# A nanobody against DNA polymerase III subunit epsilon

A tyrosine sits on a helix near the end of this target, its aromatic ring and hydroxyl offering both nonpolar and polar chemistry. The sequence comes from bacterial DNA polymerase III subunit epsilon and may represent a single domain.

Target: MNSEILKEIITTPMPYGKYKGTMIADLPSYYLEWFSTQGFPKGKLGMLLATTFEIKTNGLQEIIDKLKEYVSQES

Starting nanobody: QVQLVESGGGPVEAGGSLRLSCAASGRTDGIQFQAWFRQAPGKEREFLSVLIFGRLRTSIADSVKGRFTMSRDPAKITVYLQMNGLKPEDTAVYYCAAAVFGFGTDEEFIIQGVDWGQGTQVTVSS

This is the structural model for those sequences.
């Protein structure tokens, strides 16, 4: 749950909706904001969406960008 | 909630060095990363470095690569920013941030939020 959640937001595709197939970390802020007003889904997907929303609303996009570099280099 | 206290700022002459500290206290067992940012008057906040917990990986922004390094104290929840070759354009308030886990509804883990320190002033004279 800890450090793996940050890896999971950049490696997990959105399973449905307008952005199906887009990695959750790449979802636009307005789409995540829509979930925040409607309620995030329960379970893992909701956790990933909410984590991504918190990172983006705190202006920390560069941390996501650095995580992507780490994941691509380790694989 | 995590309390972050930055220290080590102050006046310094161009070409000098400073080491900033960010000590975390409170509910630190859920921290996912700690990061350094800075903000000069009239400018947007600028990312400097991040330490990703778990694998203990660090990254440095290109604008300060070669001059700034980030490290941690393995015995404490404390990260450092070593700043060498300081220039007047490095004058800013330097902020530490930490992202922490919390429980959401129905005991699901989420990042509870990002906590920021109050900042430490670095002033580089020419």
């Amino acid at each position: 749950m800890n450090s793996e959640i940050l890896k999971e937001i950049i490696t997990t595709p959105m399973p449905y909706g307008k952005y199906k197939g887009t990695m959750i970390a790449d979802l636009p802020s307005y789409y995540l904001e829509w979930f925040s007003t409607q309620g995030f889904p329960k379970g893992k997907l909701g956790m990933l969406l909410a984590t991504t929303f918190e990172i983006k609303t705190n202006g920390l996009q560069e941390i996501i960008d650095k995580l992507k570099e780490y994941v691509s280099q380790e694989s | 909630q995590v309390q972050l206290v930055e220290s080590g700022g102050g006046p310094v002459e161009a070409g000098g060095s400073l080491r900033l500290s960010c000590a975390a206290s409170g509910r630190t067992d859920g921290i996912q990363f700690q990061a350094w940012f800075r903000q000069a008057p009239g400018k947007e906040r600028e990312f400097l470095s991040v330490l990703i917990f778990g694998r203990l990986r660090t990254s440095i922004a290109d604008s300060v690569k070669g001059r700034f390094t980030m490290s941690r104290d393995p015995a404490k929840i404390t990260v450092y920013l070593q700043m060498n070759g300081l220039k007047p354009e490095d004058t800013a308030v330097y902020y530490c941030a930490a992202a922490v886990f919390g429980f959401g509804t129905d005991e699901e883990f989420i990042i509870q939020g990002v906590d920021w320190g109050q900042g430490t002033q670095v002033t580089v004279s020419s």

Numbering is sequential along each chain, with no antibody scheme. Each mutant is built on the current lead, the best binder so far. All structures and outcomes here are computed predictions, with no experimental test behind them.

## S59Y

The starting binder has no reliable placement on the target, so its contacts are unknown. What does tyrosine do in place of Ser59 in CDR2?

The mutant ranks about the same. Its placement remains uncertain, and the lead is unchanged.

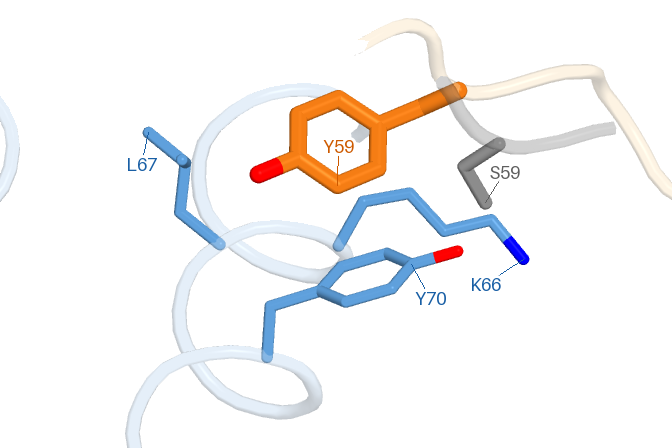
S59Y near target Lys66, Leu67 and Tyr70, with the old side chain gray, the new one orange and target residues blue. The close-ups each come from a single predicted structure, whose polar contacts are dashed; the description keeps to bonds found in a majority of the models.

## V50T and E108M

What if CDR2 Val50 becomes threonine and CDR3 Glu108 becomes methionine?

Predicted binding hardly changes. There is still no dependable pose to interpret, and neither mutation is kept.

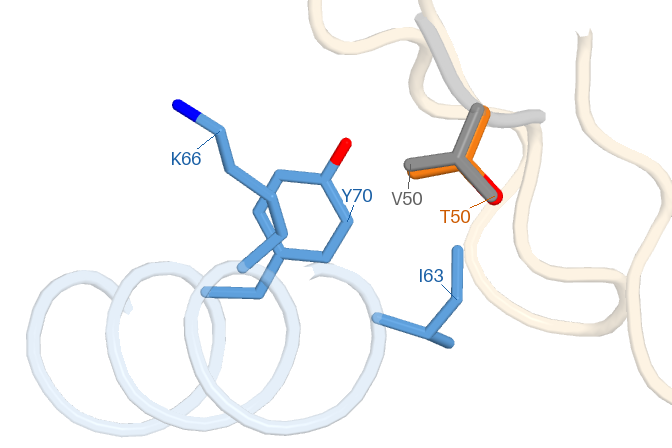
V50T with target Ile63, Lys66 and Tyr70.

## F33H

How does the more polar ring of histidine compare with Phe33 in CDR1?

This is a poorer predicted binder, so phenylalanine stays. Without a trustworthy pose, contacts cannot explain the drop.

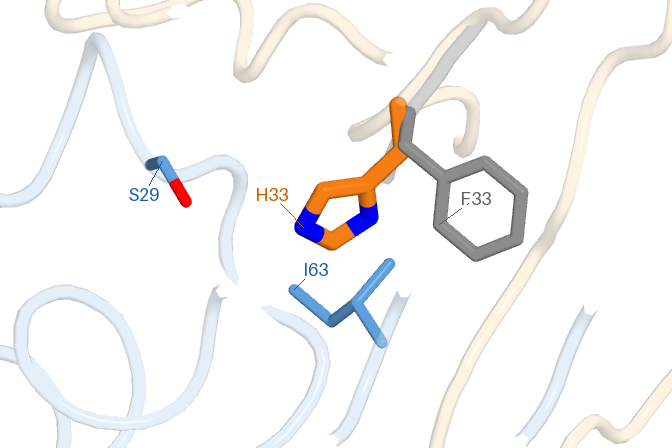
F33H near target Ser29 and Ile63, with the old binder laid onto the new pose.

## D106E and I111Y

In CDR3, what follows from lengthening Asp106 to glutamate and replacing Ile111 with tyrosine?

The ranking holds roughly steady. The binding mode is still unresolved, and the starting design remains the current lead.

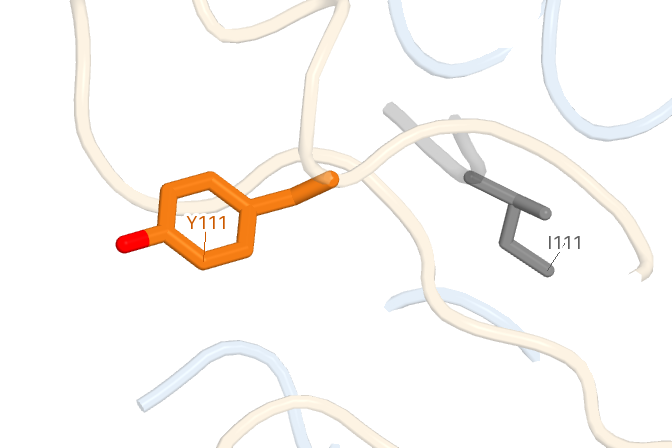
I111Y, with the old binder laid onto the new pose and no target residue close enough to draw.

## R55D and A99L

What happens when CDR2 Arg55 reverses charge to aspartate and CDR3 Ala99 grows to leucine?

The mutant ranks far higher and becomes the current lead. A defined pose appears, with binder Asp55 forming a salt bridge to target Lys7 and binder Leu99 resting against target Ile55. Charge pairing and hydrophobic packing may both help, but their shares cannot be separated.

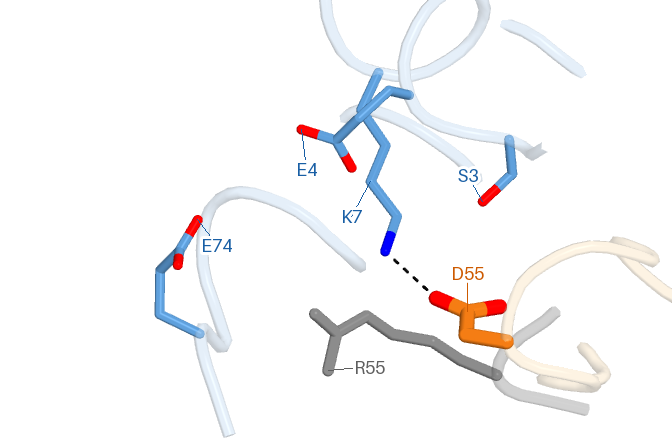
R55D with target Ser3, Glu4, Lys7 and Glu74.

## S59N and F101M

Binder Ser59 lies against target Lys66, while CDR3 Phe101 contacts target Met1, Ile5, Met47 and Thr51. How do asparagine and methionine fare in their places?

The modelled interaction gets weaker, and both are dropped. Asn59 adds packing and a hydrogen bond to target Tyr70, but Met101 keeps only Ile5, and other CDR3 contacts with target Met47 and Ala50 disappear. Losing the broad ring probably outweighs the polar gain.

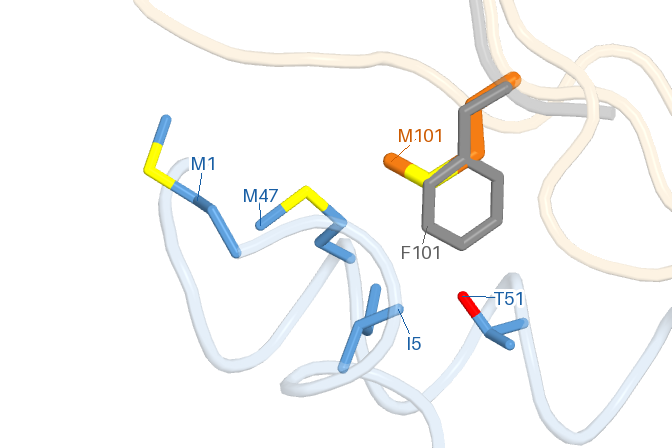
F101M with target Met1, Ile5, Met47 and Thr51.

## I110L

CDR3 Ile110 only grazes target Met47. Does its isomer leucine make a difference?

Expected affinity is essentially unchanged, so isoleucine stays. Leu110 settles against Met47 and binder Gln112 gains a hydrogen bond to target Thr51, but neighbors lose contact with Met47 and target Ala50. The changes seem to cancel.

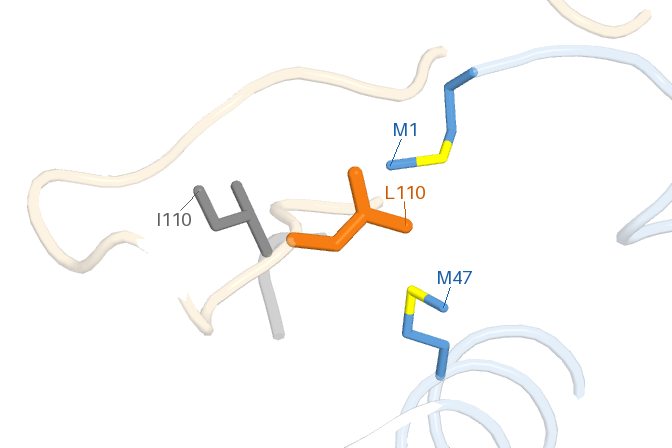
I110L with target Met1 and Met47.

## I52W and G54S

In CDR2, Ile52 touches target Leu6 and Leu67, and Gly54 brushes target Ser3. What comes of substituting tryptophan and serine?

The result is a better predicted binder, and both mutations carry forward. Trp52 spans target Leu6, Ile63, Lys66, Leu67 and Tyr70, whereas Ser54 makes only glancing contacts. The large indole is the likelier contributor, though it is not tested alone. The gain comes despite some lost packing elsewhere and the loss of the salt bridge to target Lys7.

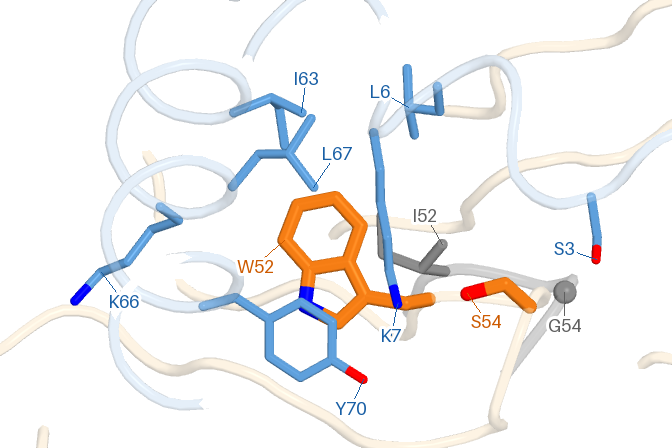
I52W and G54S with target Ser3, Leu6, Lys7, Ile63, Lys66, Leu67 and Tyr70.

## Q112P

CDR3 Gln112 hydrogen-bonds to target Thr51. What does proline do here?

It is expected to enhance affinity and joins the lead. Pro112 fits against target Ala50, Thr51 and Glu54. New hydrogen bonds link binder Ser54 to target Tyr70 and the backbone of binder Val114 to target Glu54. The compact ring may suit this helix face while steadying the loop.

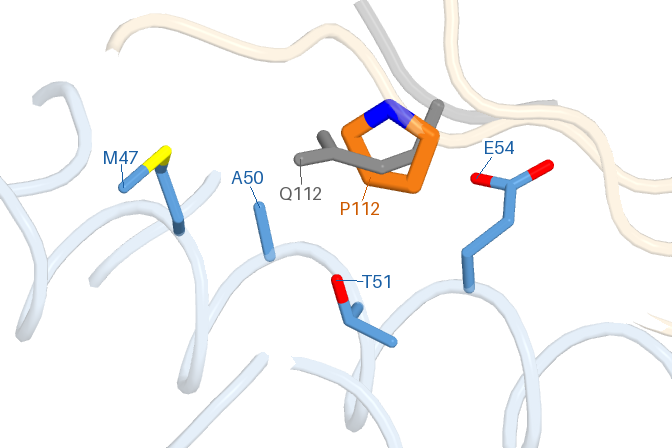
Q112P with target Met47, Ala50, Thr51 and Glu54.

## F101P

Binder Phe101 now contacts target Asn2, Ile5 and Thr51. What if it too becomes proline?

This mutant ranks lower and is set aside. Pro101 makes no lasting target contact, and binder Ile110 loses its hold on target Ile5 and Met47. As with methionine, the replacement apparently cannot cover the surface that the phenyl ring does.

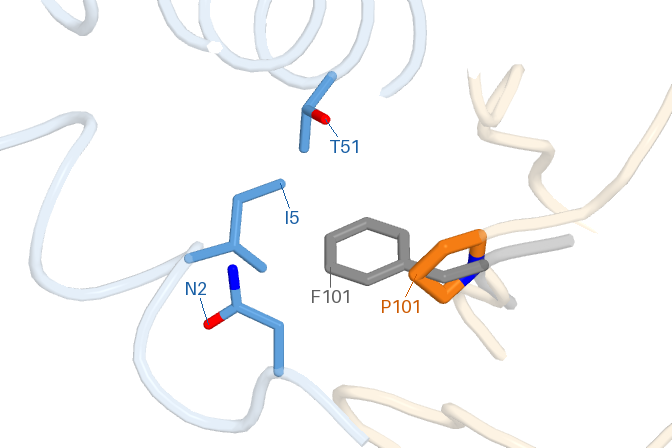
F101P with target Asn2, Ile5 and Thr51.

## L99V and I110F

Binder Leu99 meets target Ile55, and binder Ile110 meets target Ile5 and Met47. What is the effect of a smaller valine at 99 and a larger phenylalanine at 110?

The modelled interaction gets much weaker, so the lead stands. Phe110 additionally reaches target Met1 and Asn2, but Val99 scarcely reaches target Ile55 and Leu60, and the backbone bond to target Glu54 goes. Valine may simply be too short, although either mutation could contribute.

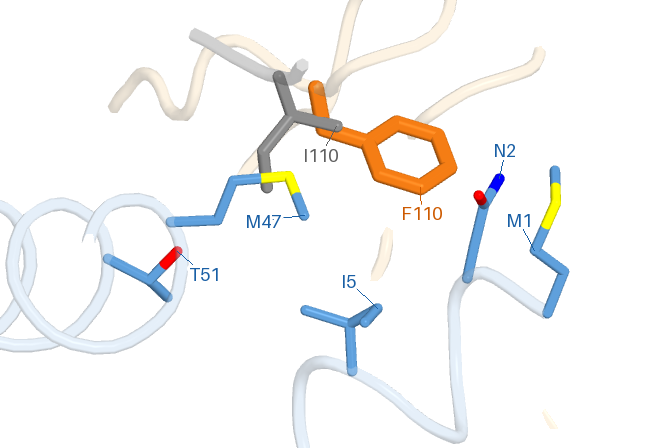
I110F with target Met1, Asn2, Ile5, Met47 and Thr51.

## S54R and R57N

In CDR2, Ser54 hydrogen-bonds to target Tyr70 and Arg57 leans on it. What if they become arginine and asparagine?

The mutant ranks about level with the lead and is not adopted. Arg54 forms salt bridges with target Glu4 and Glu74 but sits near the target's positive Lys7, while Asn57 only skims Tyr70. Repulsion and reduced tyrosine contact plausibly offset the new bridges.

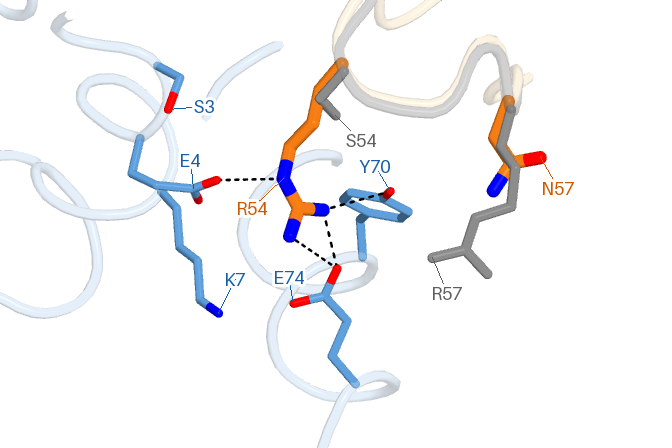
S54R and R57N with target Ser3, Glu4, Lys7, Tyr70 and Glu74.

## V50I and G113P

Binder Val50 rests on target Ile63, and CDR3 Gly113 lightly touches target Glu54. How do isoleucine and proline compare?

They give a far poorer predicted binder and are discarded. Their own contacts look unchanged, but binder Phe47, Trp52 and Ser59 lose packing on target Ile63, Leu6 and Lys66, respectively, as CDR1 gains contacts near the target's N-terminus. Extra bulk or a constrained backbone may shift the whole binder.

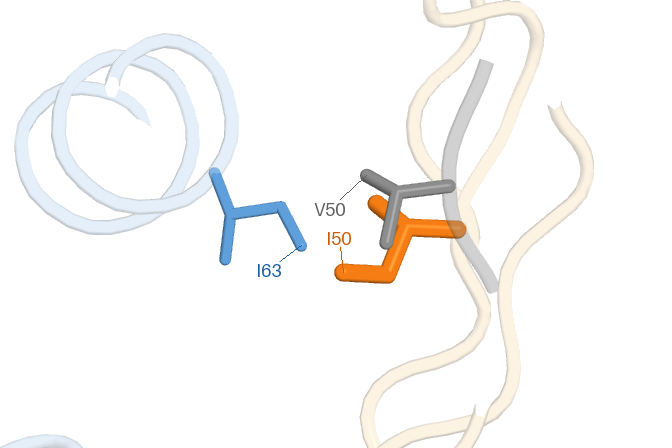
V50I with target Ile63.

## G102T and F109T

In CDR3, Gly102 has no consistent target contact and Phe109 just brushes target Met47. What happens with threonine at both?

The mutant ranks higher and takes over as the current lead. Thr109 packs against Met47, while Thr102 still has no steady partner. Binder Ile110 loses target Ile5, and the backbone bond to target Glu54 disappears, so contacts alone do not explain the gain.

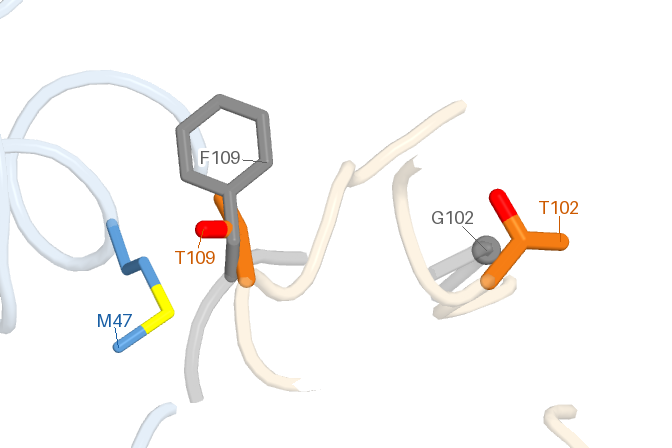
F109T and G102T with target Met47.

## P112T

Binder Pro112 sits against target Ala50, Thr51 and Glu54. How does threonine, with its hydroxyl, perform there?

It is expected to reduce affinity, and proline stays. Thr112 hydrogen-bonds to Thr51 but loses Ala50. Glutamine also offers that bond and ranks below proline, suggesting that shape or rigidity matters more here.

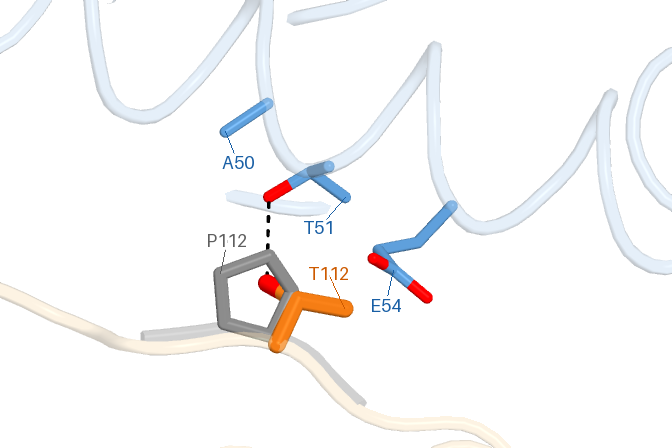
P112T with target Ala50, Thr51 and Glu54.

## V50E and W52M

Binder Val50 touches target Ile63, and binder Trp52 covers target Leu6, Ile63, Lys66, Leu67 and Tyr70. What do glutamate at 50 and methionine at 52 bring?

The pair ranks far lower and is rejected. Met52 retains only the leucines, while Glu50 puts a charge against nonpolar Ile63. Lost aromatic coverage and the cost of stripping water from a carboxylate are both plausible causes.

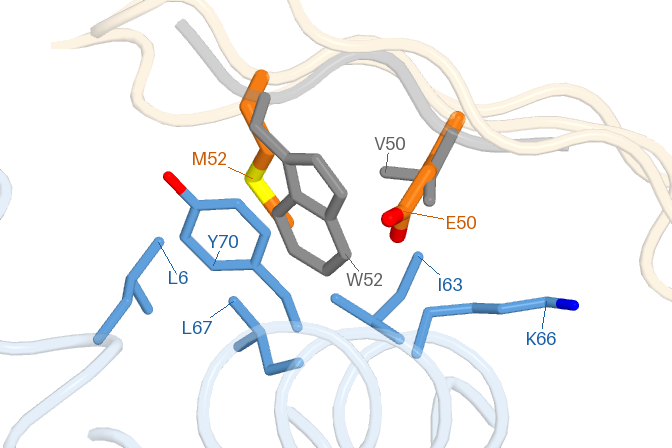
W52M and V50E with target Leu6, Ile63, Lys66, Leu67 and Tyr70.

## D55A and P112Y

Binder Asp55 now packs and hydrogen-bonds with target Tyr70, close to the like-charged target Glu74. Binder Pro112 still meets target Ala50, Thr51 and Glu54. What if they become alanine and tyrosine?

A large reduction in affinity is expected, and the lead stays. Ala55 hardly reaches Tyr70, binder Ser54 loses its bond to that residue, and Tyr112 misses Thr51. Any relief of repulsion seems outweighed by these losses or by the removal of proline's constraint.

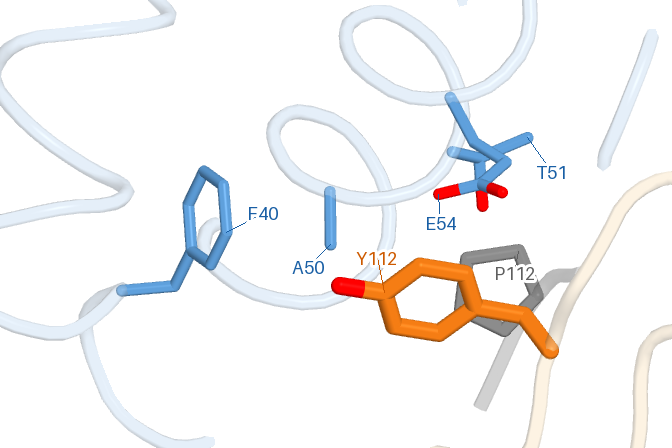
P112Y with target Phe40, Ala50, Thr51 and Glu54.

## L99V and F101I

Binder Leu99 contacts target Ile55, and binder Phe101 contacts target Ile5 and Thr51. How do valine and isoleucine serve instead?

This is a much poorer predicted binder, and neither is kept. Ile101 retains both partners, but Val99 only grazes target Ile55 and Leu60, and CDR2 loses contacts with target Lys66 and Tyr70. Both mutants containing L99V fall sharply, which implicates the shorter side chain without isolating it.

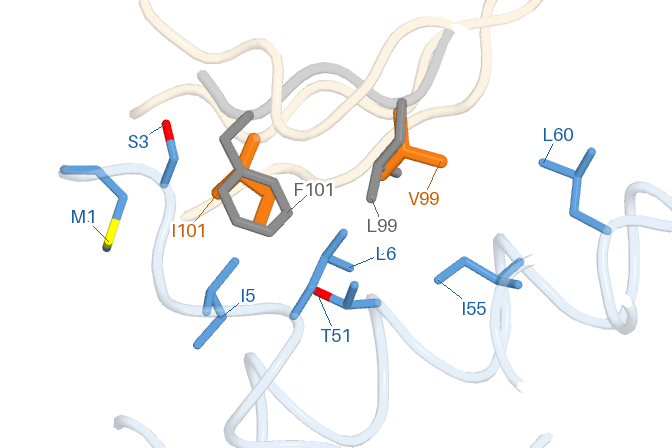
F101I and L99V with target Met1, Ser3, Ile5, Leu6, Thr51, Ile55 and Leu60.

## The final design and what the target wants

The best design is the lead established by G102T and F109T, which also carries I52W, G54S, R55D, A99L and Q112P. It ranks far higher than the start, and its interface is predicted with confidence.

Final nanobody: QVQLVESGGGPVEAGGSLRLSCAASGRTDGIQFQAWFRQAPGKEREFLSVLWFSDLRTSIADSVKGRFTMSRDPAKITVYLQMNGLKPEDTAVYYCAALVFTFGTDEETIIPGVDWGQGTQVTVSS

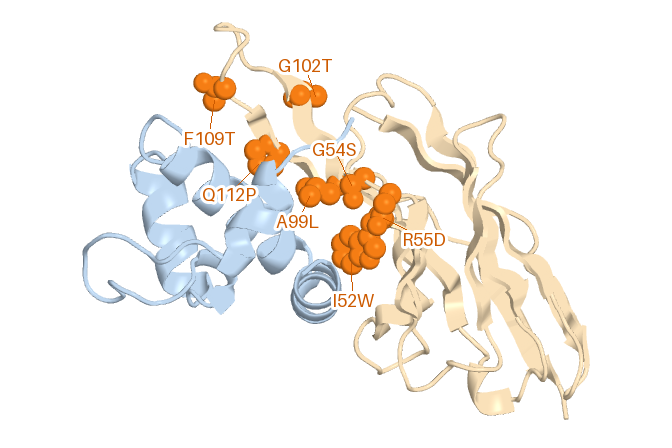
The final complex, with the target pale blue, the binder pale orange and side chains that differ from the start as orange spheres.

The predictions favor hydrophobic coverage of the target's helical surface around Ile55, Leu60, Ile63 and Leu67. On the binder, that means a large aromatic at 52, leucine's reach at 99 and a small nonpolar valine at 50, supported by Phe33, Val114 and framework Phe37, Phe47 and Trp116. CDR3 extends the interface with phenylalanine at 101 against target Ile5 and Thr51, proline at 112 against target Ala50, Thr51 and Glu54, and Thr109 and Ile110 against target Met47.

Around this core, the favored design surrounds target Tyr70 with binder Trp52, Arg57 and small hydrogen-bonding residues at 54 and 55. Target Lys66 forms a salt bridge with binder Asp62 and a hydrogen bond with the backbone of binder Ile60.

The predictions disfavor replacing binder Phe101 or Pro112, or putting histidine at 33. Paired mutations also argue, less directly, against shortening Leu99, removing Trp52 or Asp55, adding bulk or charge at 50, and placing proline at 113. An extra hydrogen bond or salt bridge brings no predicted gain in these mutants when it comes at the expense of established packing.